Changing a minibinder against a Pseudomonas DUF3077 protein

The surface that the binder covered on its target, a DUF3077 domain-containing protein from Pseudomonas, was almost entirely helical. Leucine, alanine and methionine made much of it nonpolar, with glutamine and histidine scattered among them.

Target sequence: MTMKLVPDPPASTTRPDSGPTLISFEDQLNSAWDVLSCAYATAYECGDSLHGQQRNLAMAAVHLVAQAQAMLEQMIEHLPKGVGVGEGG

Starting sequence of the 84-residue minibinder: SKAELEALAKGYIDRAREIAKGDPRKEEAVEEFAKQFDDTINGPYPKAFFDNKSDPELQKEVGAILYVAFSALLEKFIAYLLLQ

Computed backbone of the complex, before any changes:
Amino acid sequence: MTMKLVPDPPASTTRPDSGPTLISFEDQLNSAWDVLSCAYATAYECGDSLHGQQRNLAMAAVHLVAQAQAMLEQMIEHLPKGVGVGEGG
Amino acid sequence: SKAELEALAKGYIDRAREIAKGDPRKEEAVEEFAKQFDDTINGPYPKAFFDNKSDPELQKEVGAILYVAFSALLEKFIAYLLLQ
């Protein structure tokens, strides 16, 4: 565990800024998920090494990141189903 | 601060409402997202984080992580609406 408190996400500055296309959107979703996963891991490792109120502070952030991840997952589940999903069961 | 995160969200949600205007399906998705965000920000974890003053340097460092995470989420919701 040598990465300290600094998040270690992929280079998030390499994205295009021209708005979404289908291919660009999938890339952006994967990048956002990677950022959220890195944020989760960083906050969790930080809190896991702490005690008392400092631990409580870090763990509250872990839970908040998890809630953000859950909201992103719901977004993915609601992607346009006309592309290949939307079977009636 | 909590107020900063709320202001960030309001800006993005206001923009999302403009993008969704005139499309009932998109308007529904925006309001569902906004409700989810409101339920999150008024839950126990923002209170536990922002009211905890035991280590201001740690709060600042971890708060930056939260800001990045929620910014990424909000930007992706905007991109999702534009794709529709």

Every structure here was computed, and every verdict on binding was a prediction, not a measurement. The binder's fourth helix supplied much of the interface, reaching from target L50 to target F25. Its second helix lay against target M71, its third against target L57 and L64, and a loop met target Q53 and Q54. Each candidate was made from the best design so far, the parent sequence, and compared with it.

With Y45->F, predicted binding held steady. On the binder's third helix, both rings rested against target H63 and L64, which suggested that the tyrosine hydroxyl added little. Binder L83 also lost touch with target L22. The change was not kept.

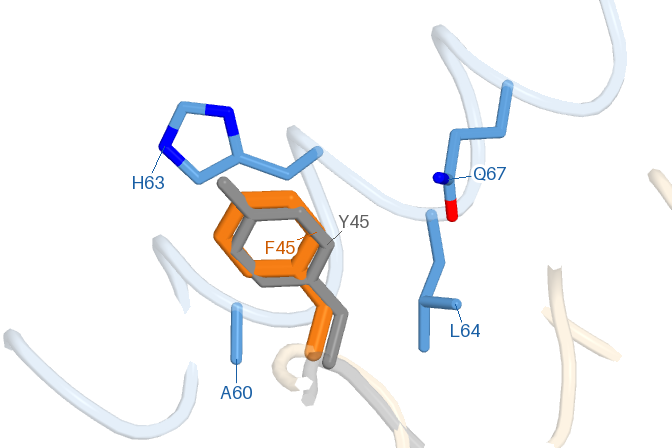
Y45->F near target A60, H63, L64 and Q67, with the old side chain gray, the new one orange and target residues blue. The close-ups each come from a single predicted structure, whose polar contacts are dashed; the text goes by what most predictions agree on, which may be fewer bonds.

Modelled affinity after Q59->H, E61->K, F77->Y and L82->F stood below that of the parent sequence. Along the fourth helix, H59 still met target L57 and Y77 still met target M75, while positions 61 and 82 had no lasting partner before or after. Elsewhere, binder Y45 lost target L64 and binder F49 lost target A61. Looser third-helix packing may have been the cost, and the candidate was dropped.

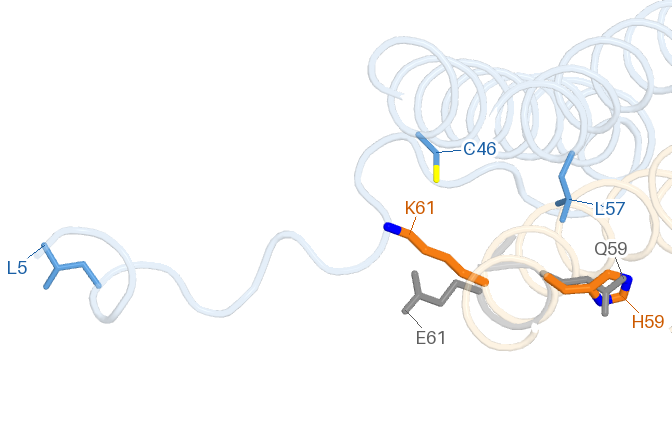
Q59->H and E61->K with target L5, C46 and L57.

A69->P with L73->H was predicted to make the binder far less potent. In the fourth helix, A69 had grazed target L36, A39 and V65, and L73 had nestled among target A68, M71 and L72. The candidate could not be placed reliably and was discarded. Proline disrupts helices and histidine brings polarity to a greasy patch, so either could have been responsible.

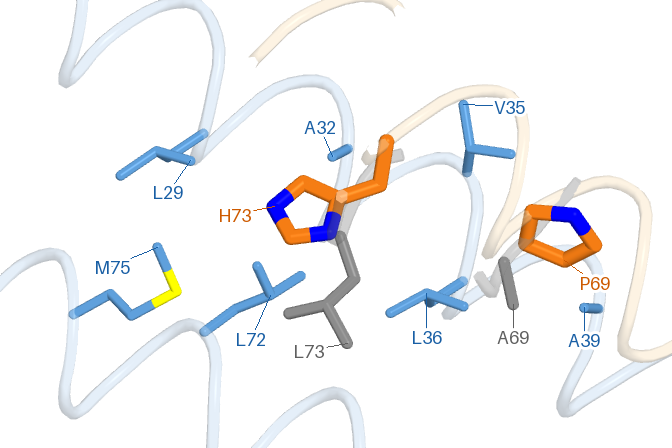
L73->H and A69->P among target L36, A39, L72 and M75.

When L73->G was tried alone, computed binding dropped, and the binder's position became uncertain. Glycine has no side chain to fill the space between target A68, M71 and L72, and it also loosens helices. Both effects plausibly contributed, and leucine stayed.

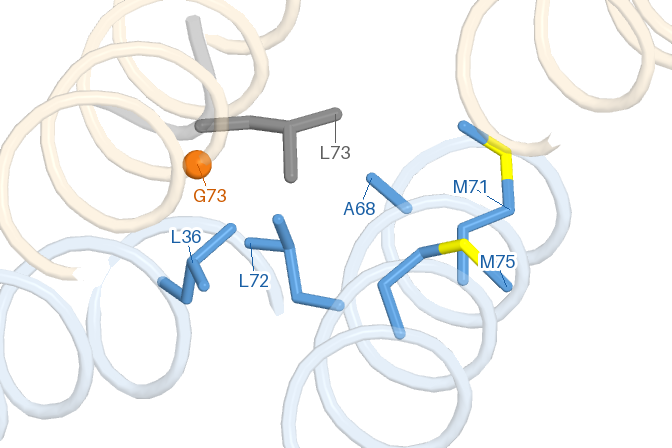
L73->G beside target A68, M71, L72 and M75.

Expected affinity after F33->L and L83->V was level with that of the parent sequence, which was retained. On the second helix, L33 kept the contact with target M71 and added M75. Near the binder's end, V83 only brushed target T21 and F25, where leucine had pressed on target L22 and F25. Binder T40 gained target M71 and binder Y80 lost target M75, so gains and losses may have cancelled.

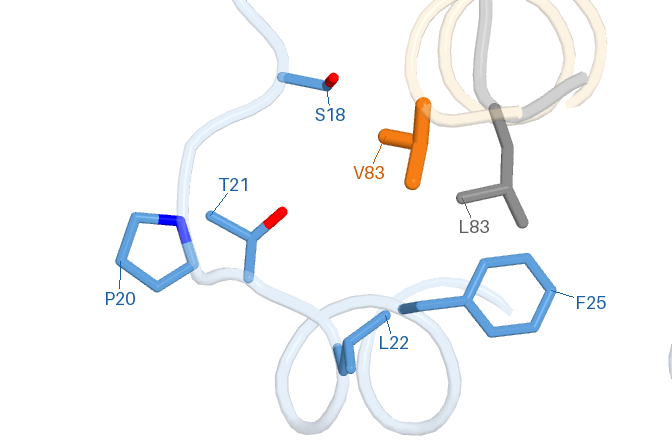
L83->V near target T21, L22 and F25.

N52->L with L58->Y made a far weaker binder in the prediction, with no dependable placement, and neither was kept. The loop residue N52 had hydrogen-bonded to the side chain and backbone of target Q53 and leaned on target L57. Leucine's side chain cannot make those bonds. Early in the fourth helix, L58 had fitted against target L50 and Q54, where tyrosine may have been too bulky.

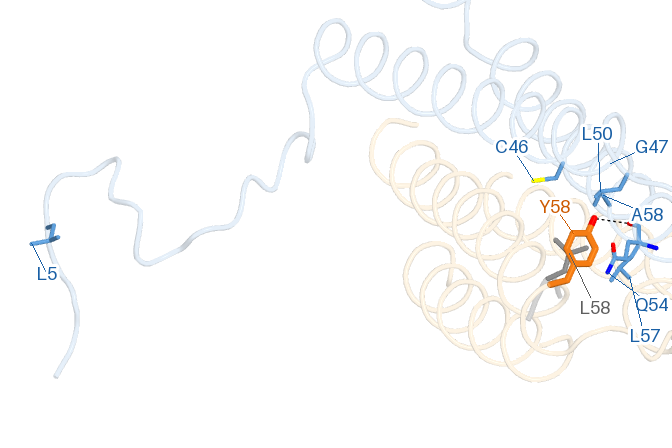
L58->Y among target C46, L50, Q54 and L57.

On trying A48->I, F70->V, A79->S and L83->Y, modelled binding stayed about the same. I48 firmed up a faint third-helix contact with target A60, whereas V70 gave up the phenylalanine's contacts with target L64 and A68. S79 remained on target F25, and Y83 kept F25 while trading target L22 for L79. Binder F37 lost target M71. The ring at position 70 seemed dispensable in this combination, but the parent sequence remained.

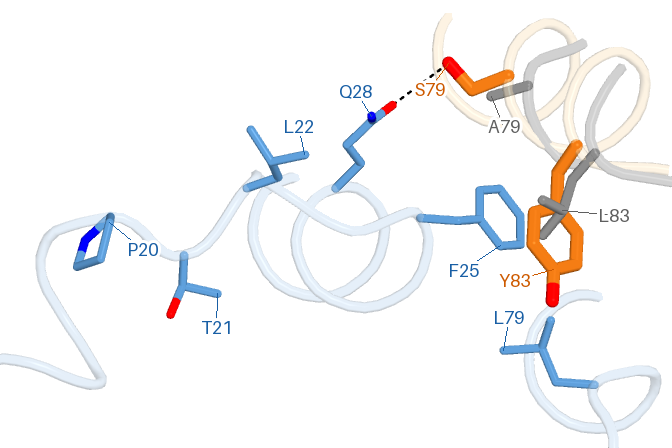
L83->Y and A79->S with target L22, F25, Q28 and L79.

Predicted affinity after L58->V fell far below that of the parent sequence, and no trustworthy complex emerged. Valine is nonpolar too, but it is shorter, branches next to the backbone and suits helices less well. The spot beside target L50 and Q54 therefore seemed to need leucine's shape as well as its greasiness, and L58 stayed.

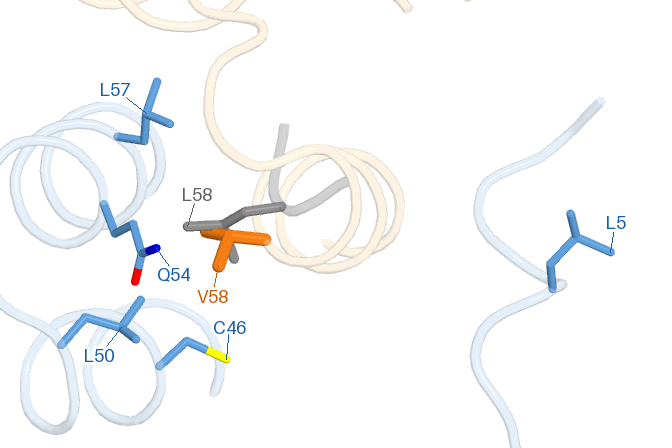
L58->V beside target C46, L50, Q54 and L57.

F33->E with L66->F was expected to leave the binder much less potent, and was set aside. Binder F33 had covered target M71, and L66, on the fourth helix, had sat against target A61 and L64. The new contacts could not be established. A charge beside methionine or a ring crowding the target helix might each have done the harm.

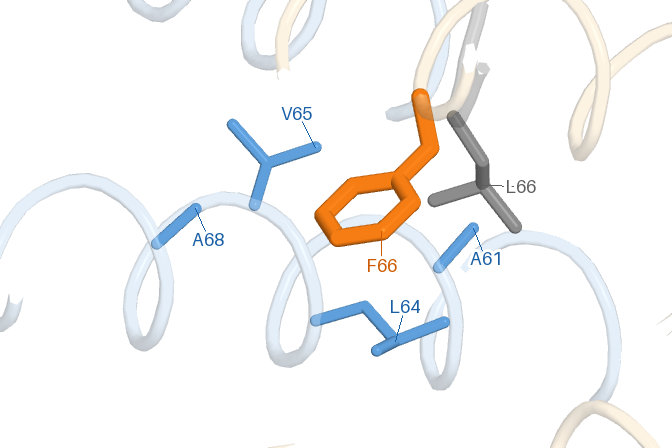
L66->F facing target A61, L64, V65 and A68.

With K76->A, predicted binding rose. This fourth-helix lysine had lain against target Q28, A32 and L72, whereas alanine only skimmed target L29, A32, L72 and M75. Less contact can be an advantage: a long, charged side chain was probably costly to bury in such nonpolar surroundings. The change entered the parent sequence.

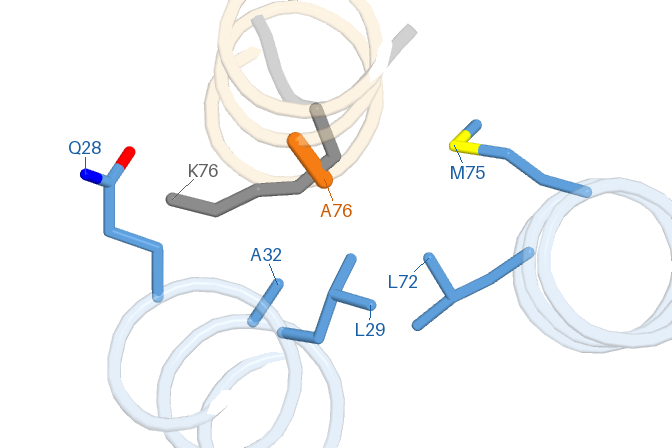
K76->A among target Q28, L29, A32, L72 and M75.

Computed affinity after F37->M, Y45->K, P46->A and L83->A stood above that of the parent sequence. M37 touched target M71 more lightly than phenylalanine had, K45 still lay along target H63 and L64, and A46 still met L64. A83 kept target F25 but not L22. These contacts did not explain the gain or single out one change, and all four were carried forward.

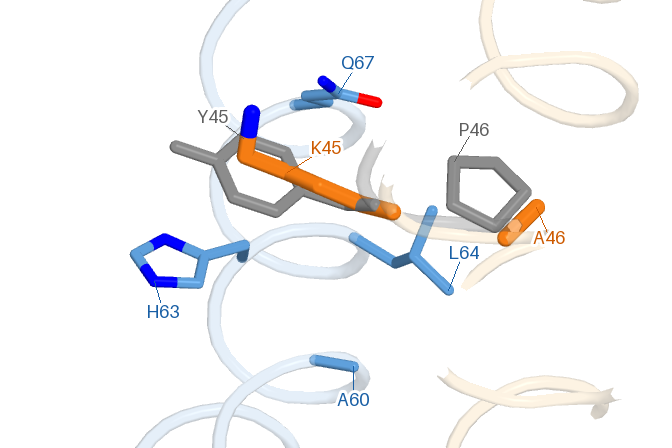
Y45->K and P46->A near target A60, H63, L64 and Q67.

S54->L, Q59->I, A69->F and L82->S were predicted to weaken binding severely, leaving the binder without a reliable position. Binder S54 had touched target Q53 from the loop, Q59 had rested on target L57, and L82 had lacked a steady partner. A69 had sat close to target L36, A39 and V65, so a rigid ring there may have clashed, although the other changes could not be cleared of blame. None was kept.

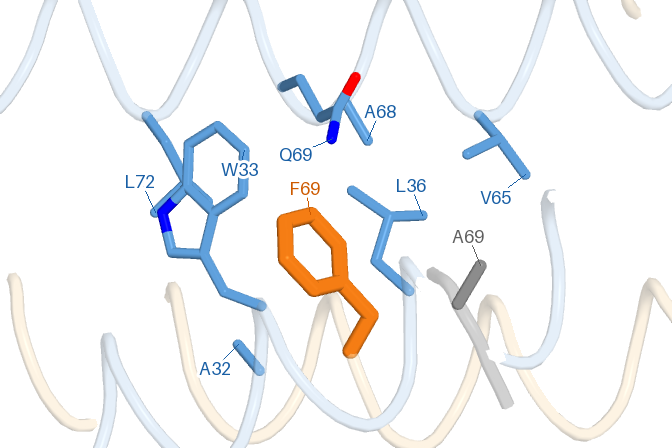
A69->F among target L36, V65, A68 and L72.

When E61->F and V62->L were tried, modelled binding increased. On the fourth helix, E61 had lacked a stable contact, but phenylalanine settled on target T42. V62 had scarcely reached target C46 and A61, whereas leucine fitted among target A43, L57, A58 and A61. Binder F49 also gained target A60. Fuller packing of this largely nonpolar patch was the likely cause, and the pair joined the parent sequence.

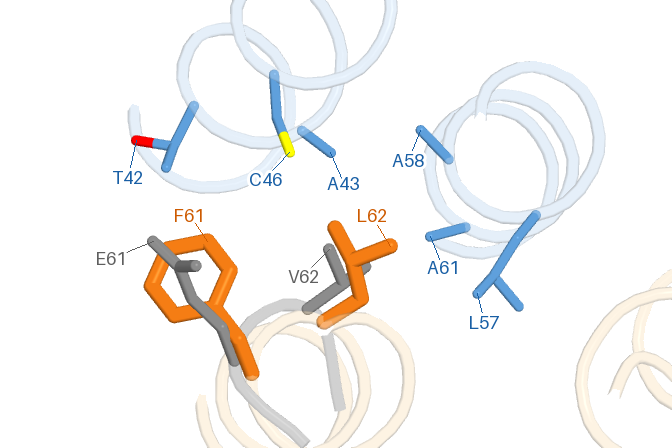
V62->L and E61->F with target T42, A43, L57, A58 and A61.

Expected affinity after L66->F and E75->I was lower than that of the parent sequence, so neither was adopted. F66 met target A61 and L64 as leucine had, and position 75 only grazed target Q28 in either form. The contacts gave no clear reason, though this second setback involving F66 hinted that the ring fitted poorly.

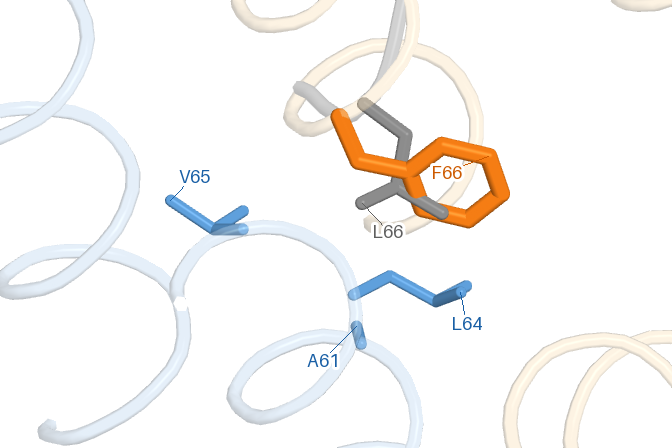
L66->F against target A61, L64 and V65.

T40->I, K45->D, D55->G and Q59->H left the binder about equally potent in the prediction. I40 added target M71 to its contact with Q67. D45 kept the lysine's packing and formed hydrogen bonds to target H63 and Q67, while H59 stayed on target L57. G55 lost the aspartate's hydrogen bond to target Q54, but binder S54 gained bonds to target Q53 and Q54, perhaps compensating. The parent sequence was unchanged.

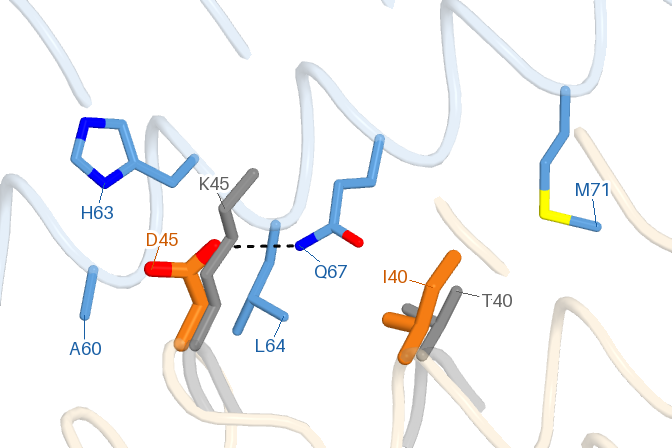
K45->D and T40->I near target H63, L64, Q67 and M71.

With A48->G, computed binding held level. Alanine and glycine alike made only glancing contact with target A60, so this third-helix methyl group apparently contributed little. Alanine was retained.

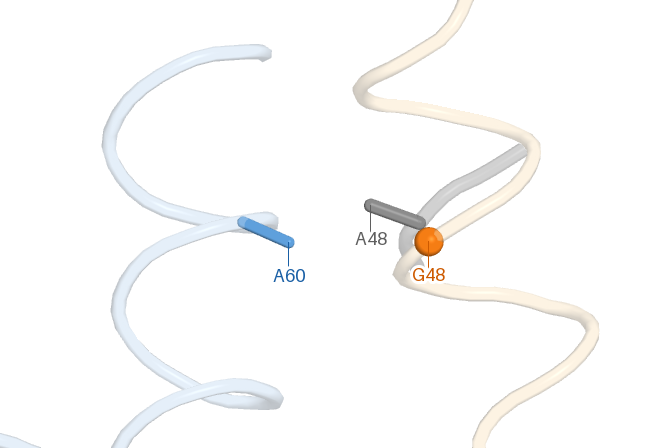
A48->G beside target A60.

Predicted affinity after A69->D and A83->M roughly matched that of the parent sequence, which stayed in place. D69 pressed on target L36, A39 and V65, which alanine had merely brushed. M83 reached target L22 as well as F25, and binder A79 lost target Q28. The cost of burying a charge may have offset the extra packing.

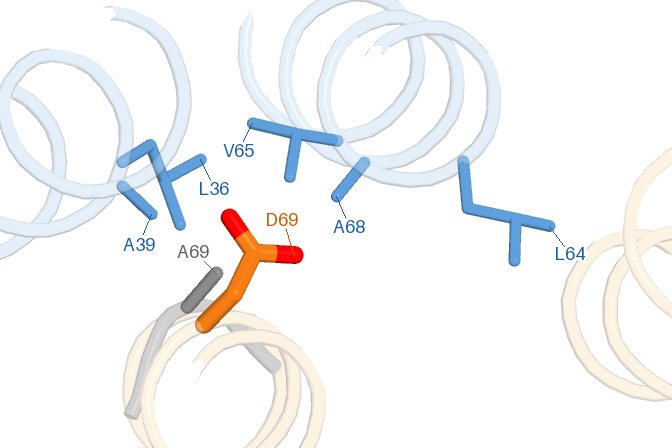
A69->D among target L36, A39, V65 and A68.

K45->Q, A72->F, F77->W and Q84->F were expected to make the binder less potent. Q45 kept target H63 and L64, and W77 kept target M75. On the fourth helix, F72 added target S31 to the alanine's contacts with A32 and V35, and the terminal F84 newly reached target L79. The added contacts did not account for the decline, though the larger rings may have been awkward to accommodate. The candidate was dropped.

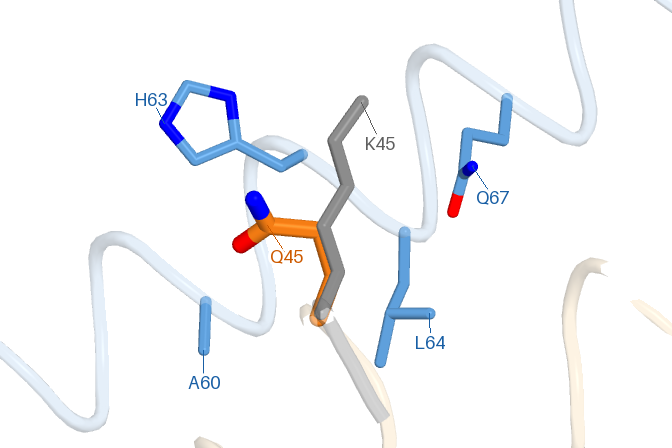
K45->Q near target A60, H63, L64 and Q67.

On trying K45->D with A72->K, modelled binding was essentially unchanged. D45 again hydrogen-bonded to target H63 and Q67, K72 bonded to target S31 while staying on A32 and V35, and binder T40 gained a bond to target Q67. Such bonds may have done little more than replace those made with water. Neither change was kept.

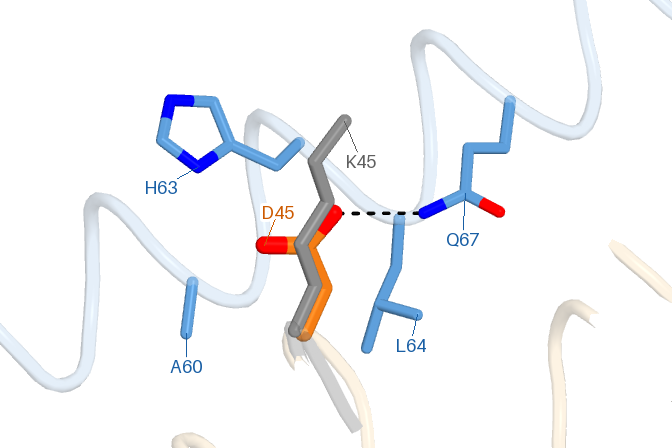
K45->D beside target A60, H63, L64 and Q67.

The best design overall carried F37->M, Y45->K, P46->A, E61->F, V62->L, K76->A and L83->A, and its predicted binding was far better than that of the start, with a confidently modelled interface.

Its sequence: SKAELEALAKGYIDRAREIAKGDPRKEEAVEEFAKQMDDTINGPKAKAFFDNKSDPELQKFLGAILYVAFSALLEAFIAYLLAQ

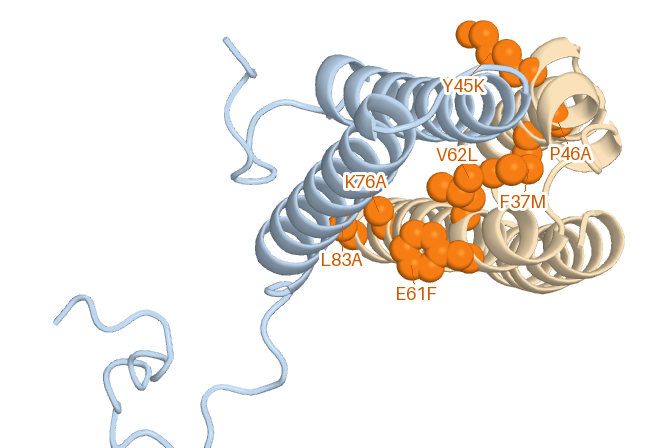
The whole final complex, with the target pale blue, the binder pale orange and side chains that differ from the start as orange spheres.

Against this target, the predictions favored a fourth helix with well-fitted nonpolar side chains. The clearest evidence, from single changes, was for leucine at binder position 58 near target Q54, leucine at 73 against target A68, M71 and L72, and alanine over lysine at 76. Binder F61 and L62 were favored as a pair, covering target T42 and the patch around target A43 and A58. The best design also kept binder F49, I65, L66 and Y80 as packing residues, and N52 as a hydrogen-bonding partner for target Q53, though their separate contributions were not tested.

The predictions argued against shortening binder L58 or L73. With less certainty, because the changes came in groups, they also argued against proline at 69, rings at 58, 66, 69 or 72, a charge at 33 and a nonpolar replacement for N52. Binder positions 45 and 83 accepted varied side chains, and added hydrogen bonds around target H63 and Q67 brought no evident gain. What the predictions rewarded appeared to be side chains sized to the target's nonpolar surface, more than extra contact for its own sake.